The target was a DUF1902 domain-containing protein from Comamonadaceae.

Target sequence: MVNVIRPNFNRTPPFVAEVVFDAESGMWVASCDALCVATEAPSYEAVISRFWEVAPEIAAANGISFDENSRVEFRHIEDANTRKAL

Starting minibinder sequence: GSEEEFERYKEKGKLEGFSRLFETNNGQRVLIFLSGDNVRILIKPSNKFLRIPLSEVKSLEEAFEKGRERYLEEYKNAKIIRYLQ

Computed backbone of the complex, before any changes:
Amino acid sequence: MVNVIRPNFNRTPPFVAEVVFDAESGMWVASCDALCVATEAPSYEAVISRFWEVAPEIAAANGISFDENSRVEFRHIEDANTRKAL
Amino acid sequence: GSEEEFERYKEKGKLEGFSRLFETNNGQRVLIFLSGDNVRILIKPSNKFLRIPLSEVKSLEEAFEKGRERYLEEYKNAKIIRYLQ
């Protein structure tokens, strides 16, 4: 043991998925640039679920390691109009 | 061929999720993805969306090619500087 005991937090940073509402189509879009994955659904909750359904197959097709133990940060910037769509 | 595979995936609803990403000299990141009956184009950071009917393409490669062309019609002076996998 060195001079100071440091906890080893050996965790891969989460993938970041952006969530955007397209008012023209009425669809929510979730995209993750690192996985080359994008999908859409009629509600915020639905697009999160759909993302988990499609991302493993697409990541595998792109040769990127991704599974049920991977972590994803879903980033959604909200304003008053976006809040109403939720 | 890939065209037969594309049609098979299309009929099975398995095209969803495939995407390509590129960057342009005007600071945009452009995401082209397949969903429903459309090739969708999301332009970041503005979050503007464009689309073309999936019926206009016969392969994944053509979908991304046509999506790129649709983007360039909207941003005629843009140049693609990097493709991101």

All structures and outcomes here were computed predictions, and none was measured in an experiment.

## Step 1: F18D+K44L

In the starting binder, the first baseline, loop residue Phe18 rested on the target's Ile58 and Ala61. Lys44, on the binder's third strand, formed salt bridges with target Glu18 and Asp33 and a hydrogen bond with Ser31. In the prediction, F18D+K44L seemed to hurt badly, and it was dropped. The variant could not be placed reliably on the target. Putting a charge against a hydrophobic patch and removing one beside acidic residues were both plausible causes.

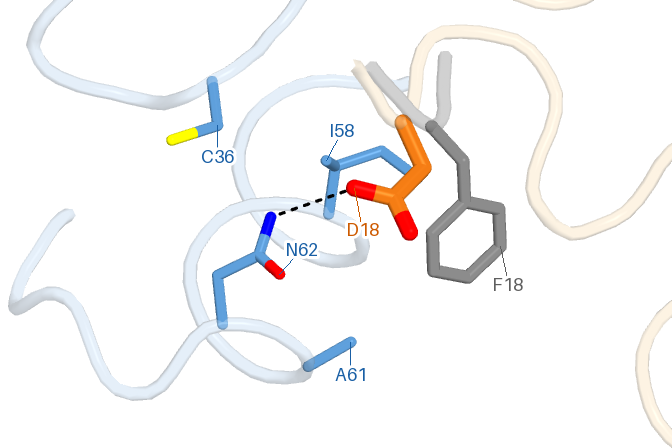
F18D is shown with the old side chain in gray, the new one in orange, and target Cys36, Ile58, Ala61 and Asn62 in blue. Each close-up shows one of several predicted models, with close polar atoms joined by dashes; the text follows the consensus of the predictions, so the two can differ.

## Step 2: F18Y

This swap added a hydroxyl to the binder ring that lay against target Ile58 and Ala61. The F18Y variant was predicted to engage the target about as strongly as the baseline did, so Phe18 stayed. Tyrosine touched the same residues, which suggested that the hydroxyl added little.

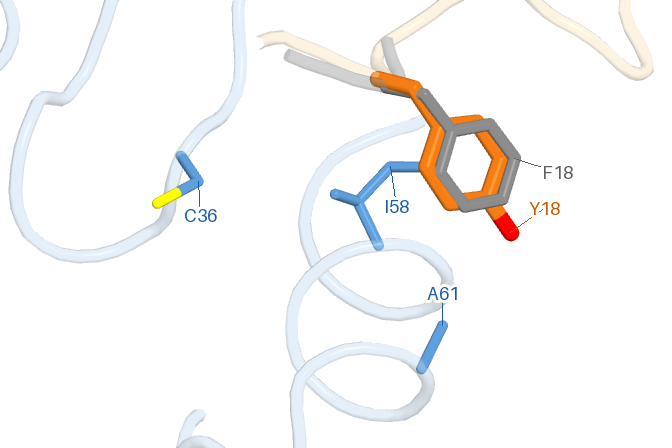
F18Y is shown beside target Cys36, Ile58 and Ala61.

## Step 3: S19A

The binder's loop residue Ser19 hydrogen-bonded to the backbone of target Cys36 and Val37. With S19A, affinity was expected to increase, and this design became the baseline. Ala19 packed against both residues and made a backbone-to-backbone hydrogen bond with Cys36. A small nonpolar side chain probably suited this stretch of target strand better than a hydroxyl, which must shed water to be buried.

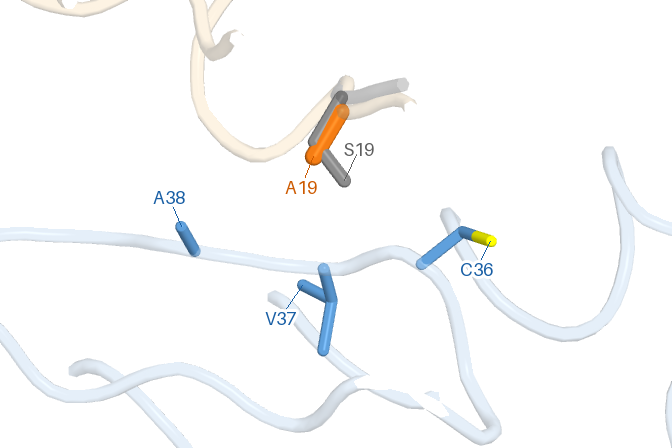
S19A is shown with target Cys36, Val37 and Ala38.

## Step 4: L21V+N47Q

Leu21, on the binder's first strand, touched target Asp33, while Asn47, on its fourth, touched target Val20. The L21V+N47Q change appeared to help predicted binding, and both swaps entered the baseline. Val21 now sat against target Cys36, and Gln47 kept Val20 while reaching target Ile77 and hydrogen-bonding to Glu18. Elsewhere, binder Arg29 and Lys44 settled against target Asp33, while Arg29 and Arg40 lost their respective salt bridges to target Glu18 and Glu40. Valine's compactness or glutamine's reach could have explained the gain, but this step could not separate them.

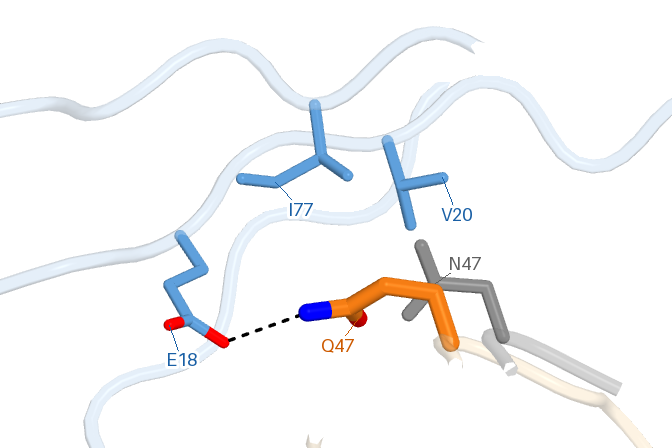
N47Q is shown among target Glu18, Val20 and Ile77.

## Step 5: F33W+K44R

Phe33, on the binder's second strand, lay on target Ala38, and binder Lys44 bonded with target Glu18, Ser31 and Asp33. As modelled, the F33W+K44R variant engaged the target far less strongly than the baseline did, and it was discarded. Trp33 added contact with target Val29, and Arg44 kept the salt bridges but lost the Ser31 bond and the packing against Asp33. Either larger side chain may have fitted poorly, so neither could be blamed alone.

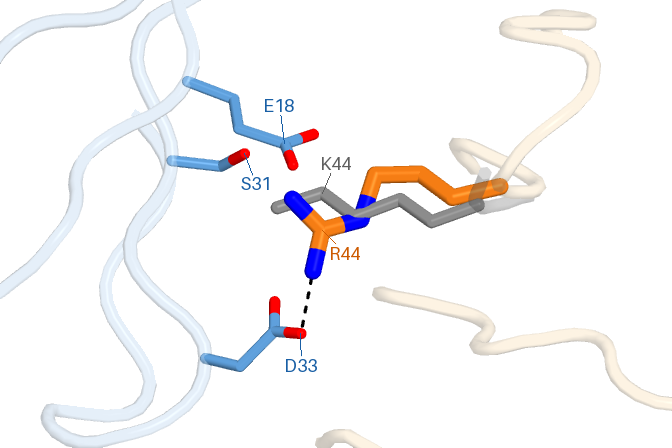
K44R is shown with target Glu18, Ser31 and Asp33.

## Step 6: A19S

This swap restored serine where the binder's Ala19 nestled against target Cys36 and Val37. With A19S, predicted affinity decreased, so alanine stayed. Ser19 kept the backbone pairing with Cys36 and hydrogen-bonded to the main chain of both residues, but the packing disappeared. As in step 3, nonpolar contact seemed worth more here than extra hydrogen bonding.

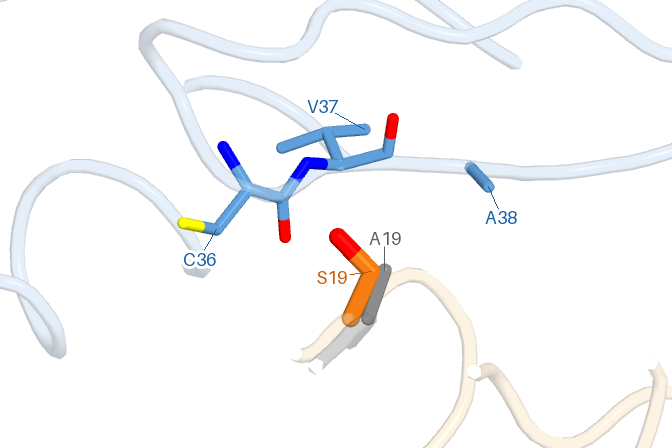
A19S is shown beside target Cys36, Val37 and Ala38.

## Step 7: L31F+R51H

Leu31, on the binder's second strand, only grazed target Ser31, Asp33, Val37 and Ala38. Arg51, on its fourth, formed a salt bridge with target Glu24. The L31F+R51H change seemed to do nothing to predicted binding and was not kept. Phe31 pressed on target Ser31, Cys32 and Asp33, while His51 hydrogen-bonded to target Asp22 and Glu24. The new contacts may have offset the lost Glu24 salt bridge, or both swaps may have been neutral.

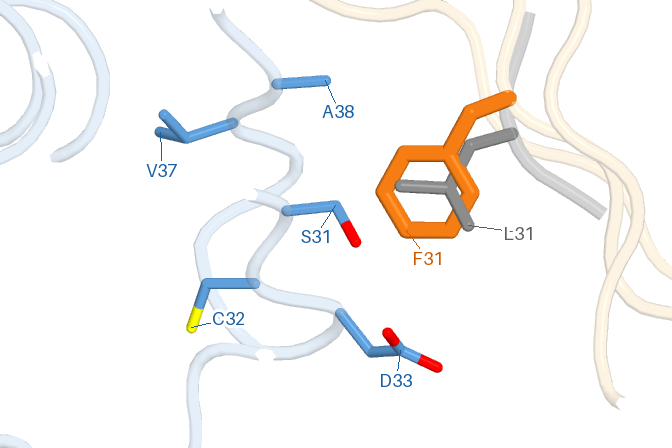
L31F is shown with target Ser31, Cys32, Asp33, Val37 and Ala38.

## Step 8: F18M

A flexible side chain replaced the binder's Phe18 ring, which covered Ile58 and Ala61 on a target helix. The F18M variant was predicted to bind about as strongly as the baseline, which stood. Met18 kept Ile58 but lost Ala61. With tyrosine also tolerated, this position apparently accepted various bulky, largely nonpolar groups.

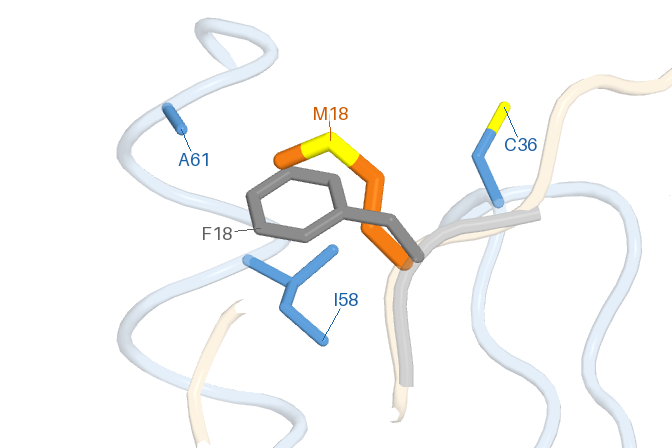
F18M is shown near target Cys36, Ile58 and Ala61.

## Step 9: R29S

Arg29, on the binder's second strand, leaned on target Asp33 and formed a salt bridge with it. With R29S, affinity was expected to stay put, and arginine remained. Ser29 hydrogen-bonded to the same aspartate. A positive charge was perhaps dispensable here because binder Lys44 also paired with Asp33.

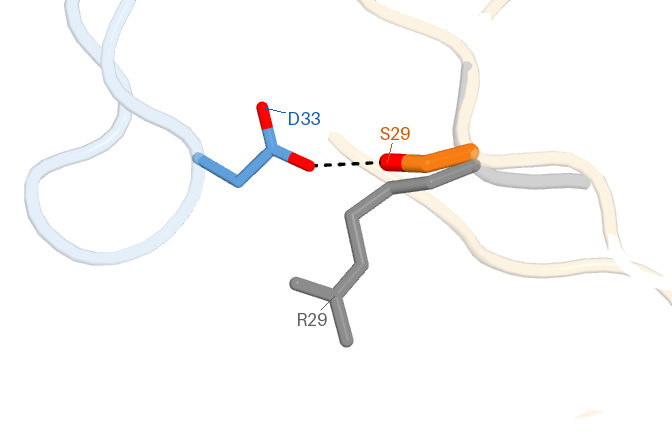
R29S is shown beside target Asp33.

## Step 10: Q85N

The binder's C-terminal Gln85 touched target Cys36 and Asn62. The Q85N change seemed to help in the prediction, and it joined the baseline. Asn85 stayed against Cys36 and now hydrogen-bonded to Asn62. Shortening the side chain by one carbon probably placed its amide at a better distance and angle for that bond.

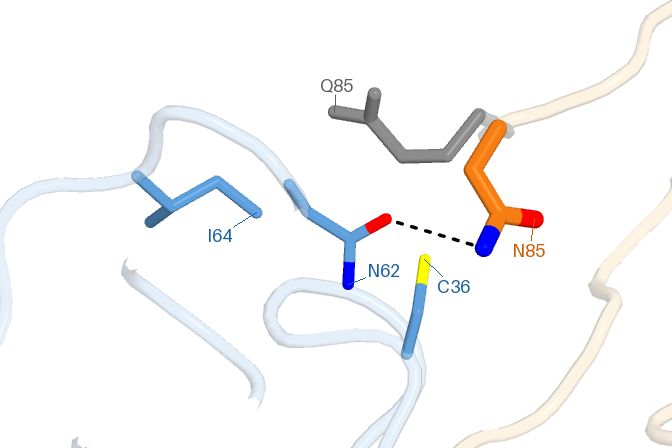
Q85N is shown with target Cys36, Asn62 and Ile64.

## Step 11: V21L

This swap returned leucine to the binder's first strand, where Val21 met target Cys36. The V21L variant was predicted to engage the target less strongly than the baseline did, so valine was retained. Leu21 touched both Cys36 and Asp33, while binder Arg29 and Leu84 lost their packing against Asp33, perhaps through crowding. This supported a contribution from valine in step 4, though Gln47's share remained unknown.

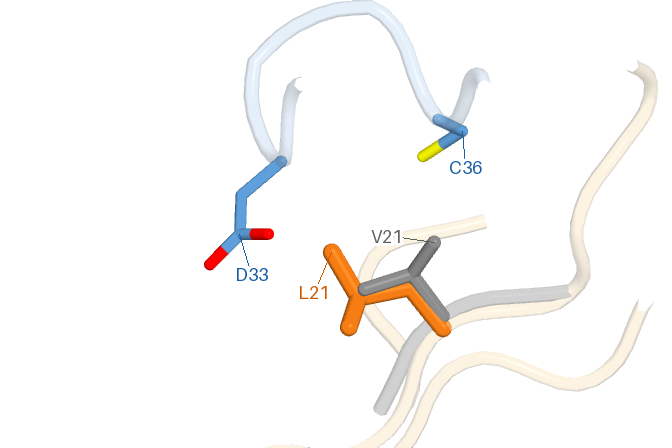
V21L is shown next to target Asp33 and Cys36.

## Step 12: K12R

Lys12, in the binder's first helix, had no lasting contact with the target. With K12R, computed affinity stayed about level, and the swap was set aside. Arg12 found no steady partner either, so exchanging one positive residue for another probably left the interface undisturbed.

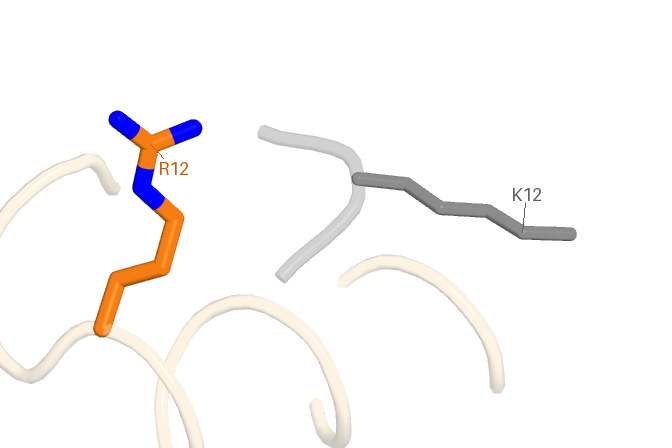
K12R is shown with the old binder laid onto the new pose and no target residue close enough to draw.

## Step 13: R29K

The binder's Arg29 still lay against target Asp33 in a salt bridge. The R29K change seemed to make no difference to modelled binding and was not adopted. Lys29 preserved both the packing and the charge pair. Together with step 9, this suggested that several polar side chains could serve here.

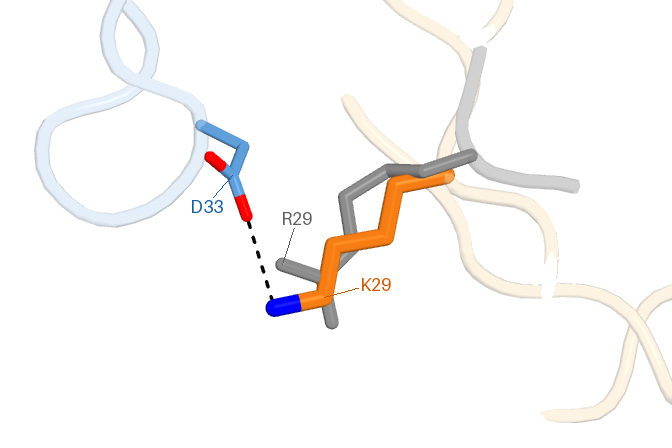
R29K is shown with target Asp33.

## Step 14: F49H

Phe49, on the binder's fourth strand, spread across target Val20, Asp22 and Val29. In the model, the F49H variant engaged the target about as strongly as the baseline did, and Phe49 stayed. His49 kept only Val29, while binder Arg51 gained a salt bridge with target Asp22, which may have compensated for the lost packing.

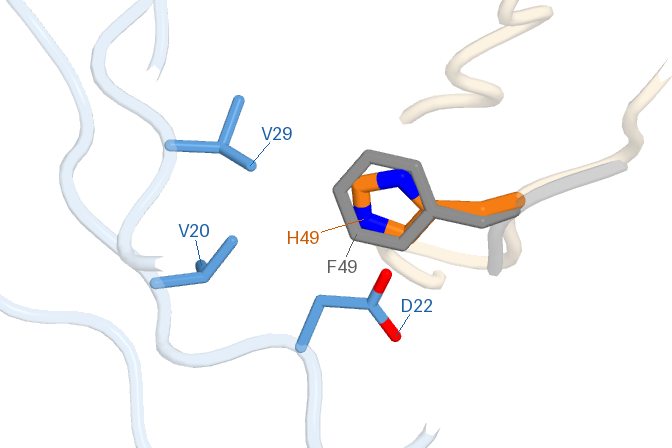
F49H is shown beside target Val20, Asp22 and Val29.

## Step 15: E16Y

The binder's loop residue Glu16 formed a salt bridge with target Arg50. With E16Y, affinity was expected to hold roughly steady, and the baseline was unchanged. Tyr16 merely brushed target Thr39, Arg50 and Val54. The lost bridge had probably contributed little, as is common when water competes for charged groups.

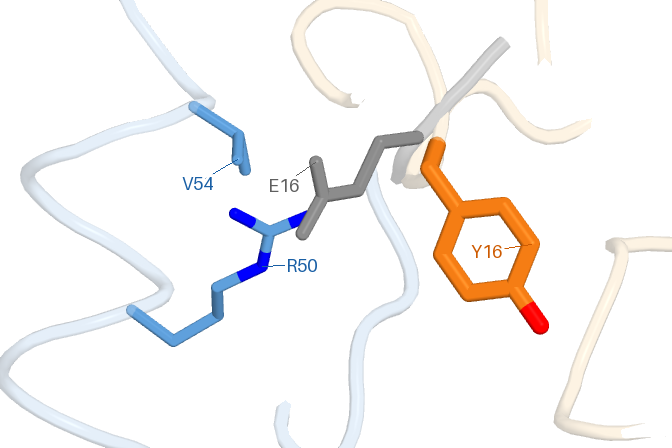
E16Y is shown near target Arg50 and Val54.

## Step 16: L84Y

Leu84, in the binder's C-terminal tail, rested on target Asp33. The L84Y change appeared to leave predicted binding as it was, and leucine stayed. Tyr84 touched the same residue, while binder Val21 gained packing there and Arg29 lost it. The ring apparently rearranged local contacts without improving them.

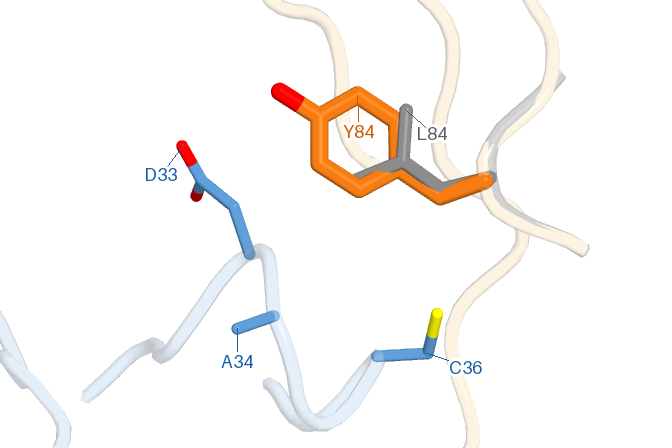
L84Y is shown with target Asp33, Ala34 and Cys36.

## The resulting design

The best design carried S19A+L21V+N47Q+Q85N. It was predicted to bind far better than the starting binder, and its interface was modelled with confidence.

Final sequence: GSEEEFERYKEKGKLEGFARVFETNNGQRVLIFLSGDNVRILIKPSQKFLRIPLSEVKSLEEAFEKGRERYLEEYKNAKIIRYLN

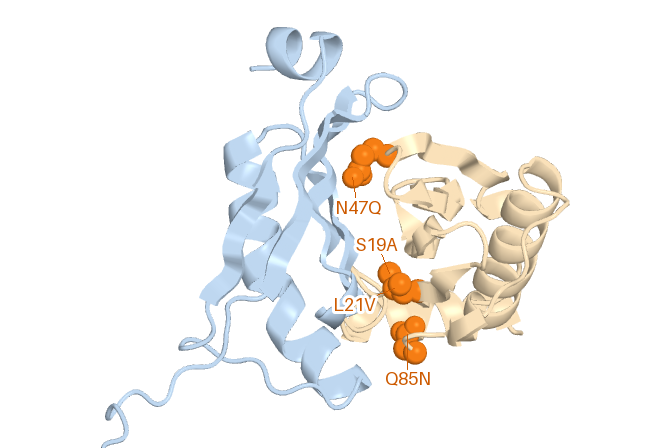
The whole final complex is shown with the target in pale blue, the binder in pale orange, and the side chains that differ from the start as orange spheres.

## What the predictions favored

The clearest gains gathered around target Cys36. There the predictions favored compact binder side chains: alanine over serine at 19, valine over leucine at 21, and asparagine over glutamine at 85, where the amide bonded to target Asn62. The binder's Gly17 and Ala19 paired backbone to backbone with target Ala38 and Cys36, while phenylalanine, tyrosine or methionine at binder position 18 covered target Ile58.

Along the target's strands, the favored binder set Lys44 against Glu18, Ser31 and Asp33, and Phe33 against Ala38. Binder Gln47 and Phe49 lay over target Val20, and binder Ser35 and Arg40 bonded to target Glu40. Of these, only Phe49 was varied alone, and it tolerated histidine. Binder positions 12, 16, 29 and 84 also accepted the swaps tried without improving, as did 31 and 51 together.

The predictions argued against Ser19 and Leu21 in the binder, and most strongly against F18D+K44L and F33W+K44R. Both pairs removed Lys44, so keeping that lysine looked prudent, although its own contribution was never isolated.